# Fitting a nanobody to a Veillonella LpdD-like protein

A lysine reached out from a helix of the target, the LpdD-like chaperone-like domain-containing protein of Veillonella, and hydrogen-bonded to the backbone of both CDR1 and CDR2 of the starting nanobody.

Target sequence: MNSYDEMKVKRYTYGVTPYCIQAIVTFVGQDISVTIGGGNRYHIGAVAIATPSESIINPGKTTITTSVMAVLGHKDDVLAKDAAIKLSRHFNTTVTVSVGVHVDDADILDIEKLLENSKLLVEQIIQN

Starting nanobody: QVQLVESGGGLVQAGGSLRLSCAASGRNFSVYSAGWFRQAPGKEREFVAVVGAFVGDTDYAHSVKGRFTISRDNAKNTVYLQMNSLKPEDTAVYYCAVSLEYGGRILERYWGQGTQVTVSS

Predicted starting complex, target first:
Amino acid sequence: MNSYDEMKVKRYTYGVTPYCIQAIVTFVGQDISVTIGGGNRYHIGAVAIATPSESIINPGKTTITTSVMAVLGHKDDVLAKDAAIKLSRHFNTTVTVSVGVHVDDADILDIEKLLENSKLLVEQIIQN
Amino acid sequence: QVQLVESGGGLVQAGGSLRLSCAASGRNFSVYSAGWFRQAPGKEREFVAVVGAFVGDTDYAHSVKGRFTISRDNAKNTVYLQMNSLKPEDTAVYYCAVSLEYGGRILERYWGQGTQVTVSS
């Protein structure tokens, strides 16, 4: 974050067509909004929000409270939830993630590659 | 193709502990959910434990909850099952399995050859 009071935006890319995954990360104060898209047909299939909180059961430990909404007929909820939890834990702040990843006529290897690239993209954001 | 090799089975007295390991090779283990199943003589294979690929959430069969702990190490492509407070009814061949899951469906699943666990009274 620079010395000006503005919303900073960062872009991340991992992989190559048709398995390229992109993220646009917007910093809203200390909080973070992330949009992830990938494959050869962009859309939004799920959104998640994650927030760190102190564990009621184990005081002194952080737990991540999560809510996920999926678009009917789309299955990006696992990716949205995973990214939100990981980023919220790492940055210790509220994170929202909107995800849409798709490749037309994908086989098992295509899906495996999209999932791999999605995980590596999130790690890239963490490593900044 | 994913190949799975289990290890760590053996004979143990009731109340004892064992740690099973399953090494995966072939494709990227980190995007597969990983789990353990078991099959006792004359019974169907039953679910024991699973750990997810993304969120990393775990789930257990009721009969082992509180006694068994599943974990994974993606850097080593390995899933573990720590089995404590073993009972004779835990005697079975234990199978490692990994699943590629997307869209709420299992798209691909691979099985190991199994490792024998025998718990004597």

That lysine, K119, belonged to a largely helical target surface where hydrophobic residues such as L79, I111 and L115 lay among the acidic D82, E112 and E116. Every structure and binding outcome here was computed, and nothing was measured. Numbering is sequential along each chain, with no antibody scheme applied, and all substitutions were in the binder.

## 1. Positions 55 and 102

The first step changed V to I at position 55 in CDR2 and Y to W at position 102 in CDR3. V55 had rested on target K81 and I85, while Y102 had hydrogen-bonded to target D76 and touched I111 and L115.

Predicted affinity held about level, so the starting design remained the current lead. I55 met target K81 and D82, and W102 reached target L79 but lacked the hydrogen bond. Gains and losses may have cancelled.

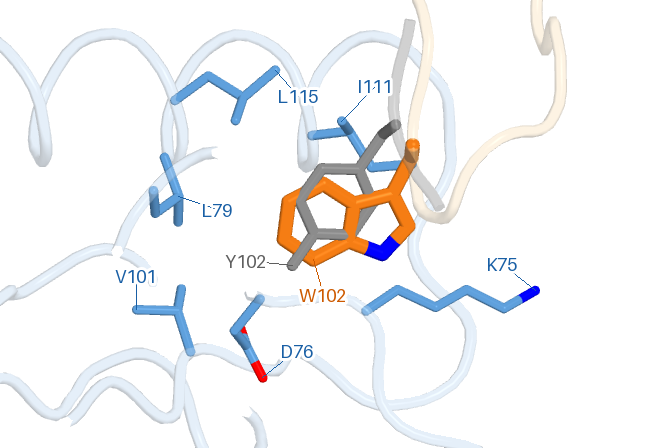
Y to W at position 102, old side chain gray and new orange, with target D76, L79, I111 and L115 in blue. In every panel, a dashed line is a polar contact in that particular model; a bond that most other predictions lack is treated as absent in the text.

## 2. Position 55

The valine lying against target K81 and I85 was next changed alone, V to T at position 55.

This variant outperformed the start in silico and became the current lead. T55 touched target D82 and I85. Its neighbour F54 left target V78 and L115, gaining contact with A83 and a backbone hydrogen bond to K86. A small polar side chain probably suited the surroundings of target D82 better than valine did.

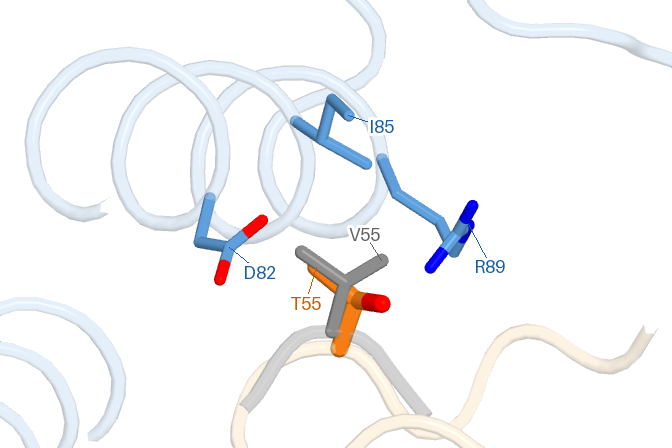
V to T at position 55 near target D82, I85 and R89, with the old binder laid onto the new pose.

## 3. Positions 30, 54 and 105

Three substitutions came together: S to D at position 30, F to Q at position 54 and R to I at position 105. The S30 backbone had bonded to target K119, F54 had nestled among target L79, D82, A83, K86, S118, K119 and V122, and R105 had lain near the like-charged target K75.

Predicted affinity fell steeply, and no reliable binding arrangement emerged. Loss of the embedded ring was a plausible cause, though not isolated here.

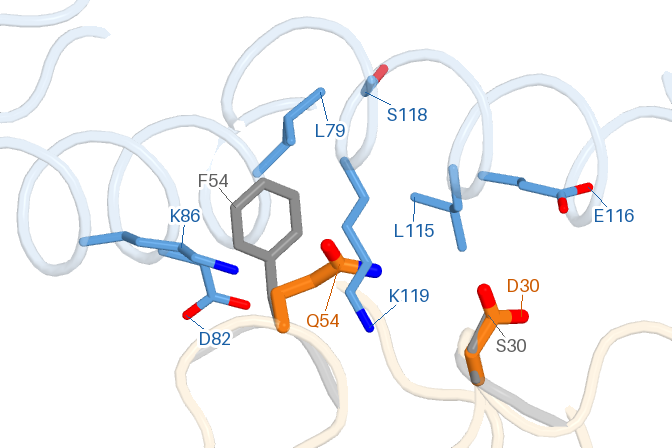
F to Q at position 54 and S to D at position 30, overlaid on the earlier pose near target L79, K86 and K119.

## 4. Positions 28, 52 and 108

This step changed N to T at position 28, G to N at position 52 and E to A at position 108. N28 had touched target E116, G52 had lacked a steady partner, and binder E108 had leaned on target I108.

By the model, the variant was more likely to bind, and all three substitutions were carried forward. T28 only grazed target E112 and E116, as N52 did D82 and A108 did I108. Elsewhere, the T55 backbone bonded to target R89 and binder E101 met target V78, suggesting an indirect benefit that no single substitution could claim.

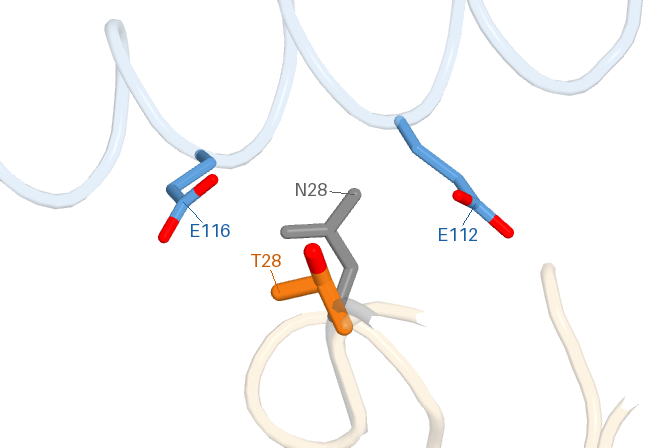
N to T at position 28 beside target E112 and E116.

## 5. Positions 57 and 103

D to E at position 57 was paired with G to S at position 103. D57 in CDR2 had formed a salt bridge with target R89, and G103 in CDR3 had brushed target K75, D77 and V78.

The pair underperformed the current lead in silico. E57 kept the bridge and S103 settled against target K75, but the bond between the T55 backbone and target R89 disappeared. The longer acid may have shifted that arginine, or serine may have constrained CDR3.

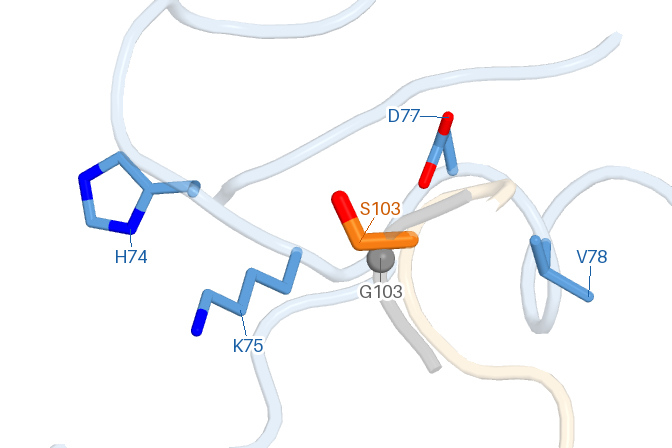
G to S at position 103 near target K75, D77 and V78.

## 6. Positions 28 and 100

Next came T to A at position 28 and L to Q at position 100. Both old residues had made only glancing contact, T28 with target E112 and E116, and L100 with target I108, I111, E112 and L115.

The model judged binding far less likely and could not place the nanobody with confidence. Such light contacts hardly explained the drop, although a polar amide might sit poorly beside this largely hydrophobic patch.

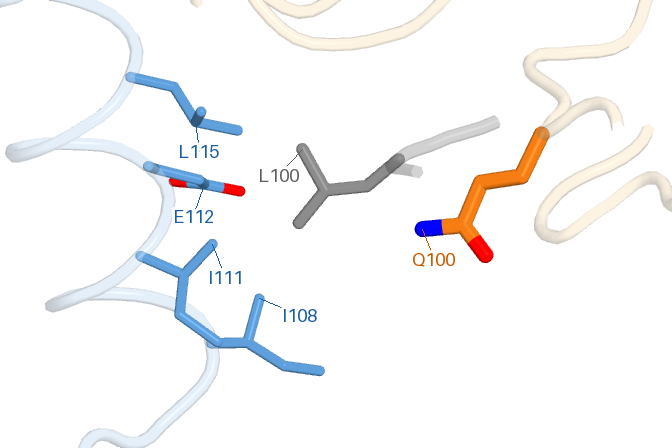
L to Q at position 100, overlaid on the earlier pose near target I108, I111, E112 and L115.

## 7. Positions 32, 102 and 104

The substitutions were Y to S at position 32, Y to D at position 102 and G to K at position 104. Y32 had lain against target E112 and hydrogen-bonded to it, Y102 had touched target K75 and I111, and G104 had skimmed target D77 and V78.

A large fall in predicted affinity followed. S32 had no lasting contact, D102 retained only target K75, and K104 scarcely reached target D77. Removing both aromatic rings probably left target E112 and I111 less well covered.

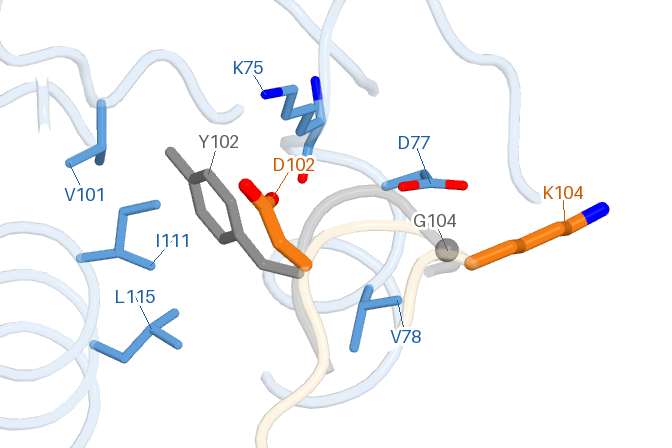
Y to D at position 102 and G to K at position 104 near target K75, D77 and I111.

## 8. Positions 31, 54 and 102

This step combined V to W at position 31, F to G at position 54 and Y to Q at position 102. V31 had fitted against target E112, L115 and E116, F54 had filled the pocket between target L79 and V122, and Y102 had contacted target K75 and I111.

In silico the variant underperformed badly, with no dependable pose. Crowding by tryptophan, an emptied pocket and the missing tyrosine could each have contributed.

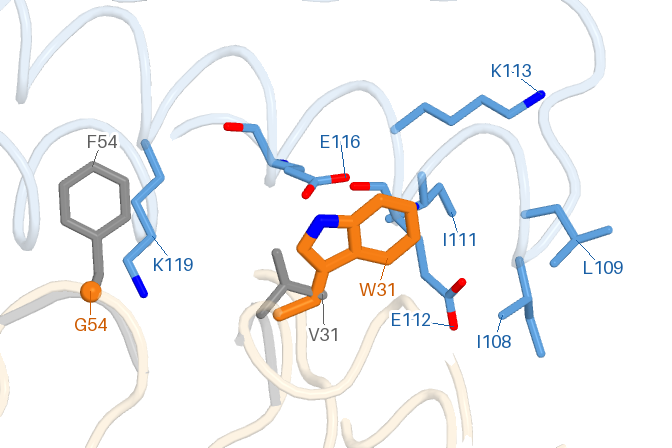
F to G at position 54 and V to W at position 31, overlaid on the earlier pose with target E112, E116 and K119.

## 9. Positions 52 and 57

N to G at position 52 accompanied D to R at position 57. N52 had lightly touched target D82, and D57 had paired with target R89.

Predicted affinity dropped sharply. Neither new residue held a steady contact, the T55 backbone lost target R89, and binder E101 left target V78. Placing a positive charge where an acid had faced arginine was the likeliest explanation, though the glycine may also have mattered.

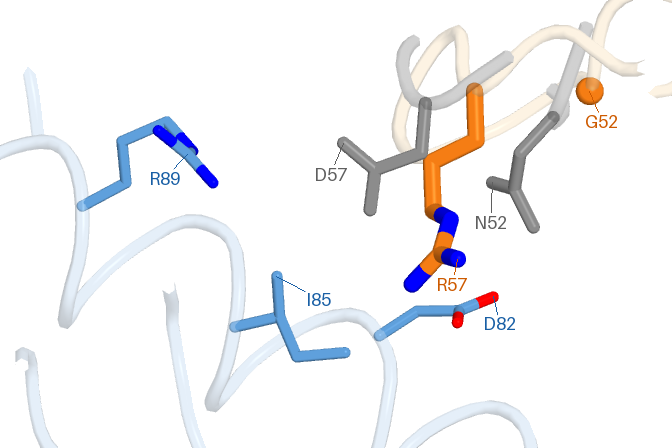
D to R at position 57 and N to G at position 52 near target D82, I85 and R89.

## 10. Positions 27 and 105

Two arginines were replaced, R to L at position 27 and R to Q at position 105. R27 in CDR1 had touched target L109 and formed a salt bridge with E112, whereas R105 in CDR3 had no steady partner.

Predicted affinity rose, making this the current lead. L27 only brushed target E112 and Q105 made no lasting contact, but the T28 backbone gained a hydrogen bond to that glutamate. CDR1 may have settled more favorably, or shedding positive charge may have helped.

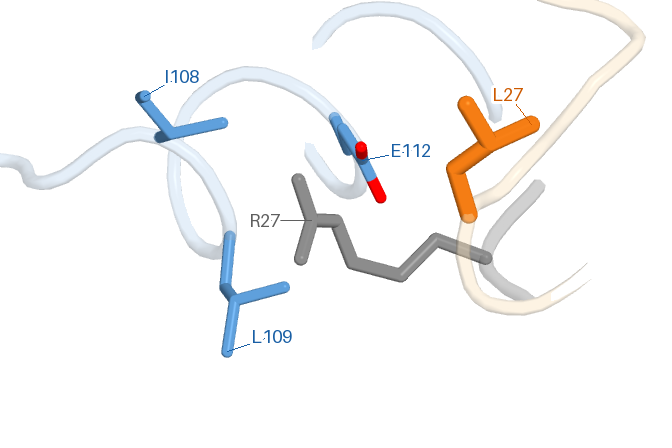
R to L at position 27 near target I108, L109 and E112.

## 11. Positions 30, 32 and 103

The next variant carried S to Y at position 30, Y to V at position 32 and G to D at position 103. Each old residue had made a hydrogen bond: the S30 backbone to target K119, Y32 to target E112, and the G103 backbone to that of target K75.

Binding became much less likely by the model, which found no convincing pose. Valine could not supply tyrosine's hydroxyl, and the larger residues at 30 and 103 may have disturbed close backbone approaches.

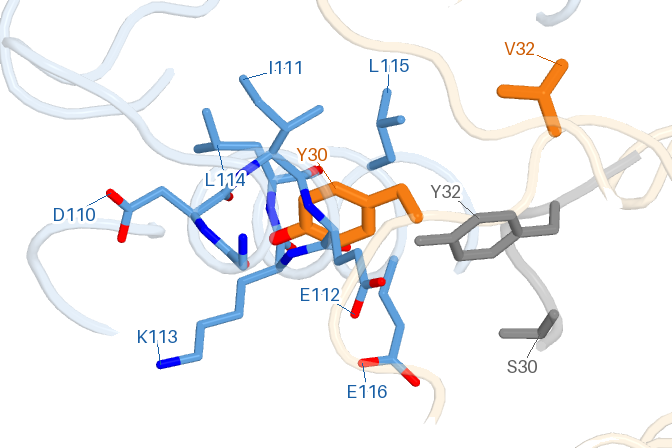
S to Y at position 30 and Y to V at position 32, overlaid on the earlier pose near target E112, L115 and E116.

## 12. Position 54

A lone substitution, F to R at position 54, replaced the ring lodged among target L79, A83, K86, K119 and V122.

It underperformed heavily in silico, leaving the nanobody's placement uncertain. A cation was presumably ill suited to a hydrophobic pocket flanked by lysines.

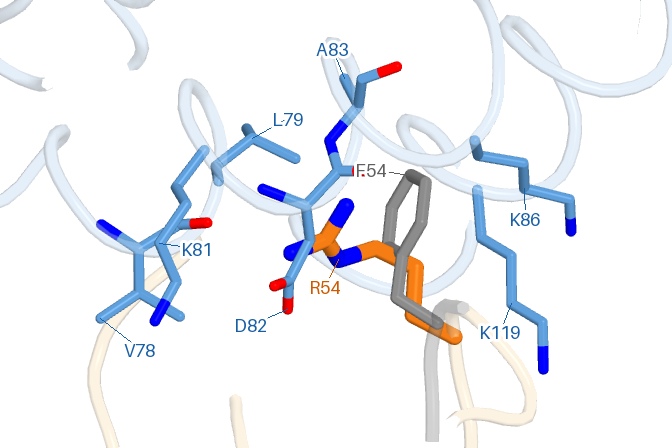
F to R at position 54, overlaid on the earlier pose near target L79, A83, K86 and K119.

## 13. Position 107

In CDR3, L to I at position 107 altered a side chain resting on target I111.

The model found binding about as likely as before, and the current lead kept its leucine. I107 touched the same residue, suggesting that this contact tolerated either branching pattern.

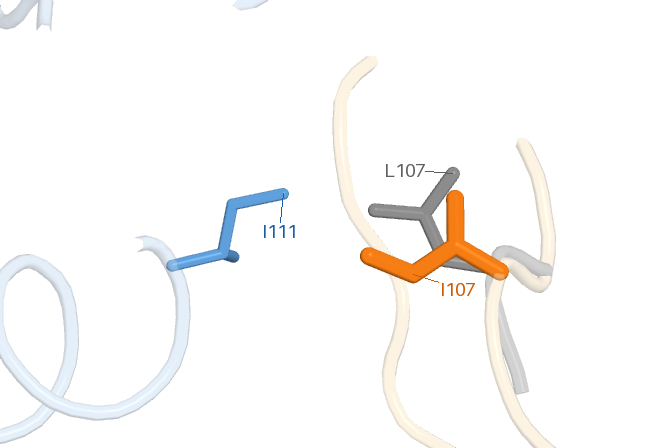
L to I at position 107 beside target I111.

## 14. Positions 55 and 105

T to G at position 55 came with Q to R at position 105. T55 had sat against target D82 and I85, while Q105 had no regular contact.

Predicted affinity fell a long way. The G55 backbone bonded to target D82, Y102 bonded to the backbone of target V101, and R105 remained unengaged. However, threonine's packing vanished, as did the F54 backbone bond to target K86. Glycine may have loosened CDR2, though its effect was not separated from arginine's.

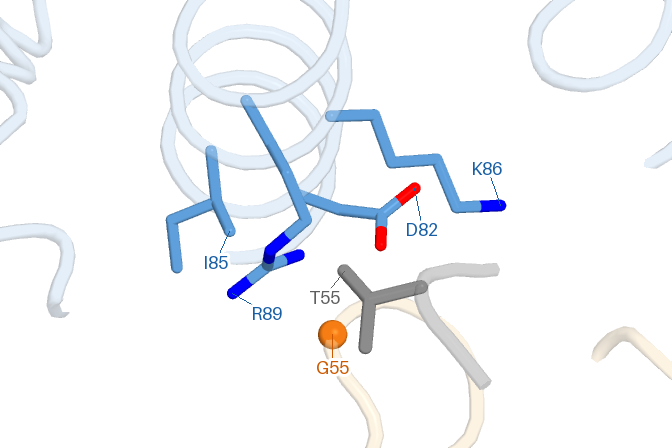
T to G at position 55 near target D82, I85, K86 and R89.

## 15. Position 54

F to H at position 54 exchanged the ring spanning target L79, A83, K119 and V122 for another aromatic group.

The variant was far less likely to bind, by the model. H54 touched only target D82, and the backbone bond to K86 was gone. Histidine was apparently too small or too polar for the pocket.

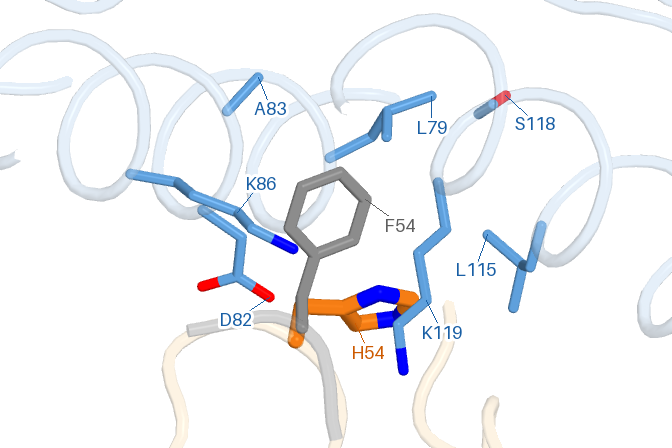
F to H at position 54 with target L79, D82, A83, K86 and K119.

## 16. Positions 31 and 57

This step joined V to W at position 31 with D to Q at position 57. V31 had pressed against target E112, L115 and E116, and D57 had bridged to target R89.

The result greatly underperformed in silico and yielded no trustworthy pose. Tryptophan may have been too bulky against the helix, while glutamine lacked the charge for a salt bridge.

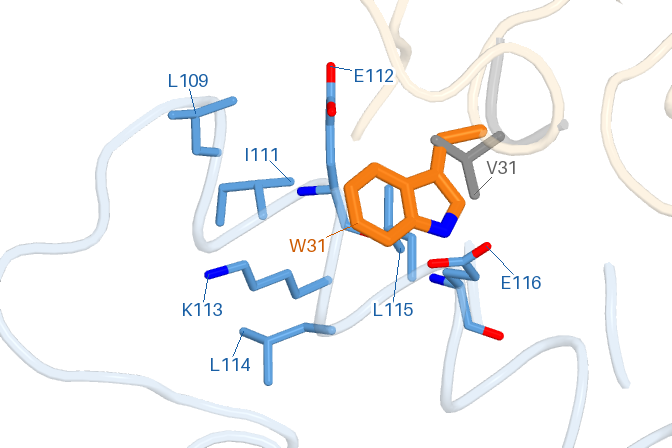
V to W at position 31, overlaid on the earlier pose near target E112, L115 and E116.

## 17. Positions 52 and 102

N to Y at position 52 was combined with Y to S at position 102. N52 had grazed target D82, and Y102 had lain against target K75 and I111.

Predicted affinity fell. Y52 found no steady partner, while S102 hydrogen-bonded to target D77 and the K75 backbone but lost I111. The polar bonds perhaps failed to repay the lost ring contact, although Y52 may have shared the cost.

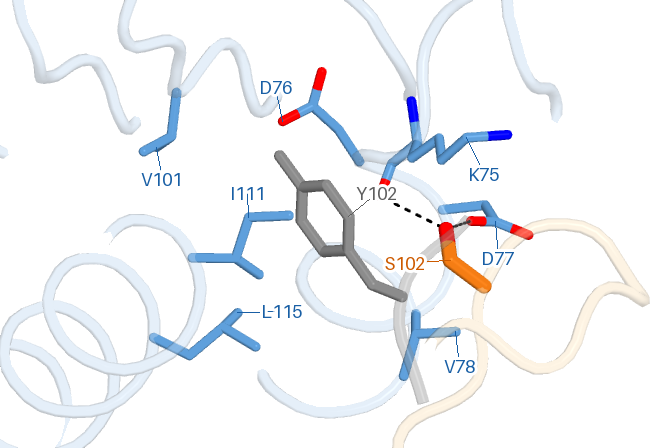
Y to S at position 102 near target K75, D77 and I111.

## The resulting design

The best design came from step 10 and far outperformed the start in silico, with a confidently predicted interface. It carried T55 from step 2, T28, N52 and A108 from step 4, and L27 and Q105 from step 10.

Final nanobody: QVQLVESGGGLVQAGGSLRLSCAASGLTFSVYSAGWFRQAPGKEREFVAVVNAFTGDTDYAHSVKGRFTISRDNAKNTVYLQMNSLKPEDTAVYYCAVSLEYGGQILARYWGQGTQVTVSS

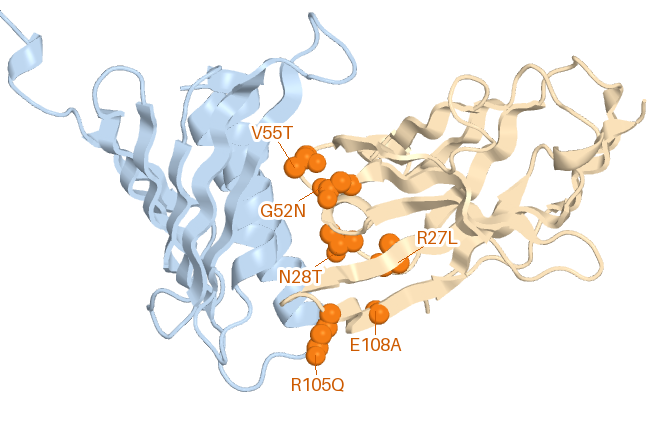
The final complex, target pale blue and binder pale orange, with side chains that differ from the start as orange spheres.

## What the predictions favored

In CDR2, the predictions favored phenylalanine at 54 for the pocket around target L79, A83 and V122, and threonine at 55 beside target D82. Single substitutions supported both preferences. Combined substitutions also pointed to aspartate at 57, facing target R89.

Evidence elsewhere was mostly less direct. CDR1 appeared to need a compact hydrophobic residue at 31, tyrosine at 32 for target E112, and a backbone able to bond to target E112 and K119. In CDR3, the favored pattern was leucine at 100, an aromatic ring at 102, glycine at 103 beside target K75, and leucine or isoleucine at 107 against target I111.

The changes to avoid, by the model, were polar or charged residues at 54 and, more tentatively, bulk at 31, glycine at 55, loss of the negative charge at 57, and small or polar replacements for the interface tyrosines.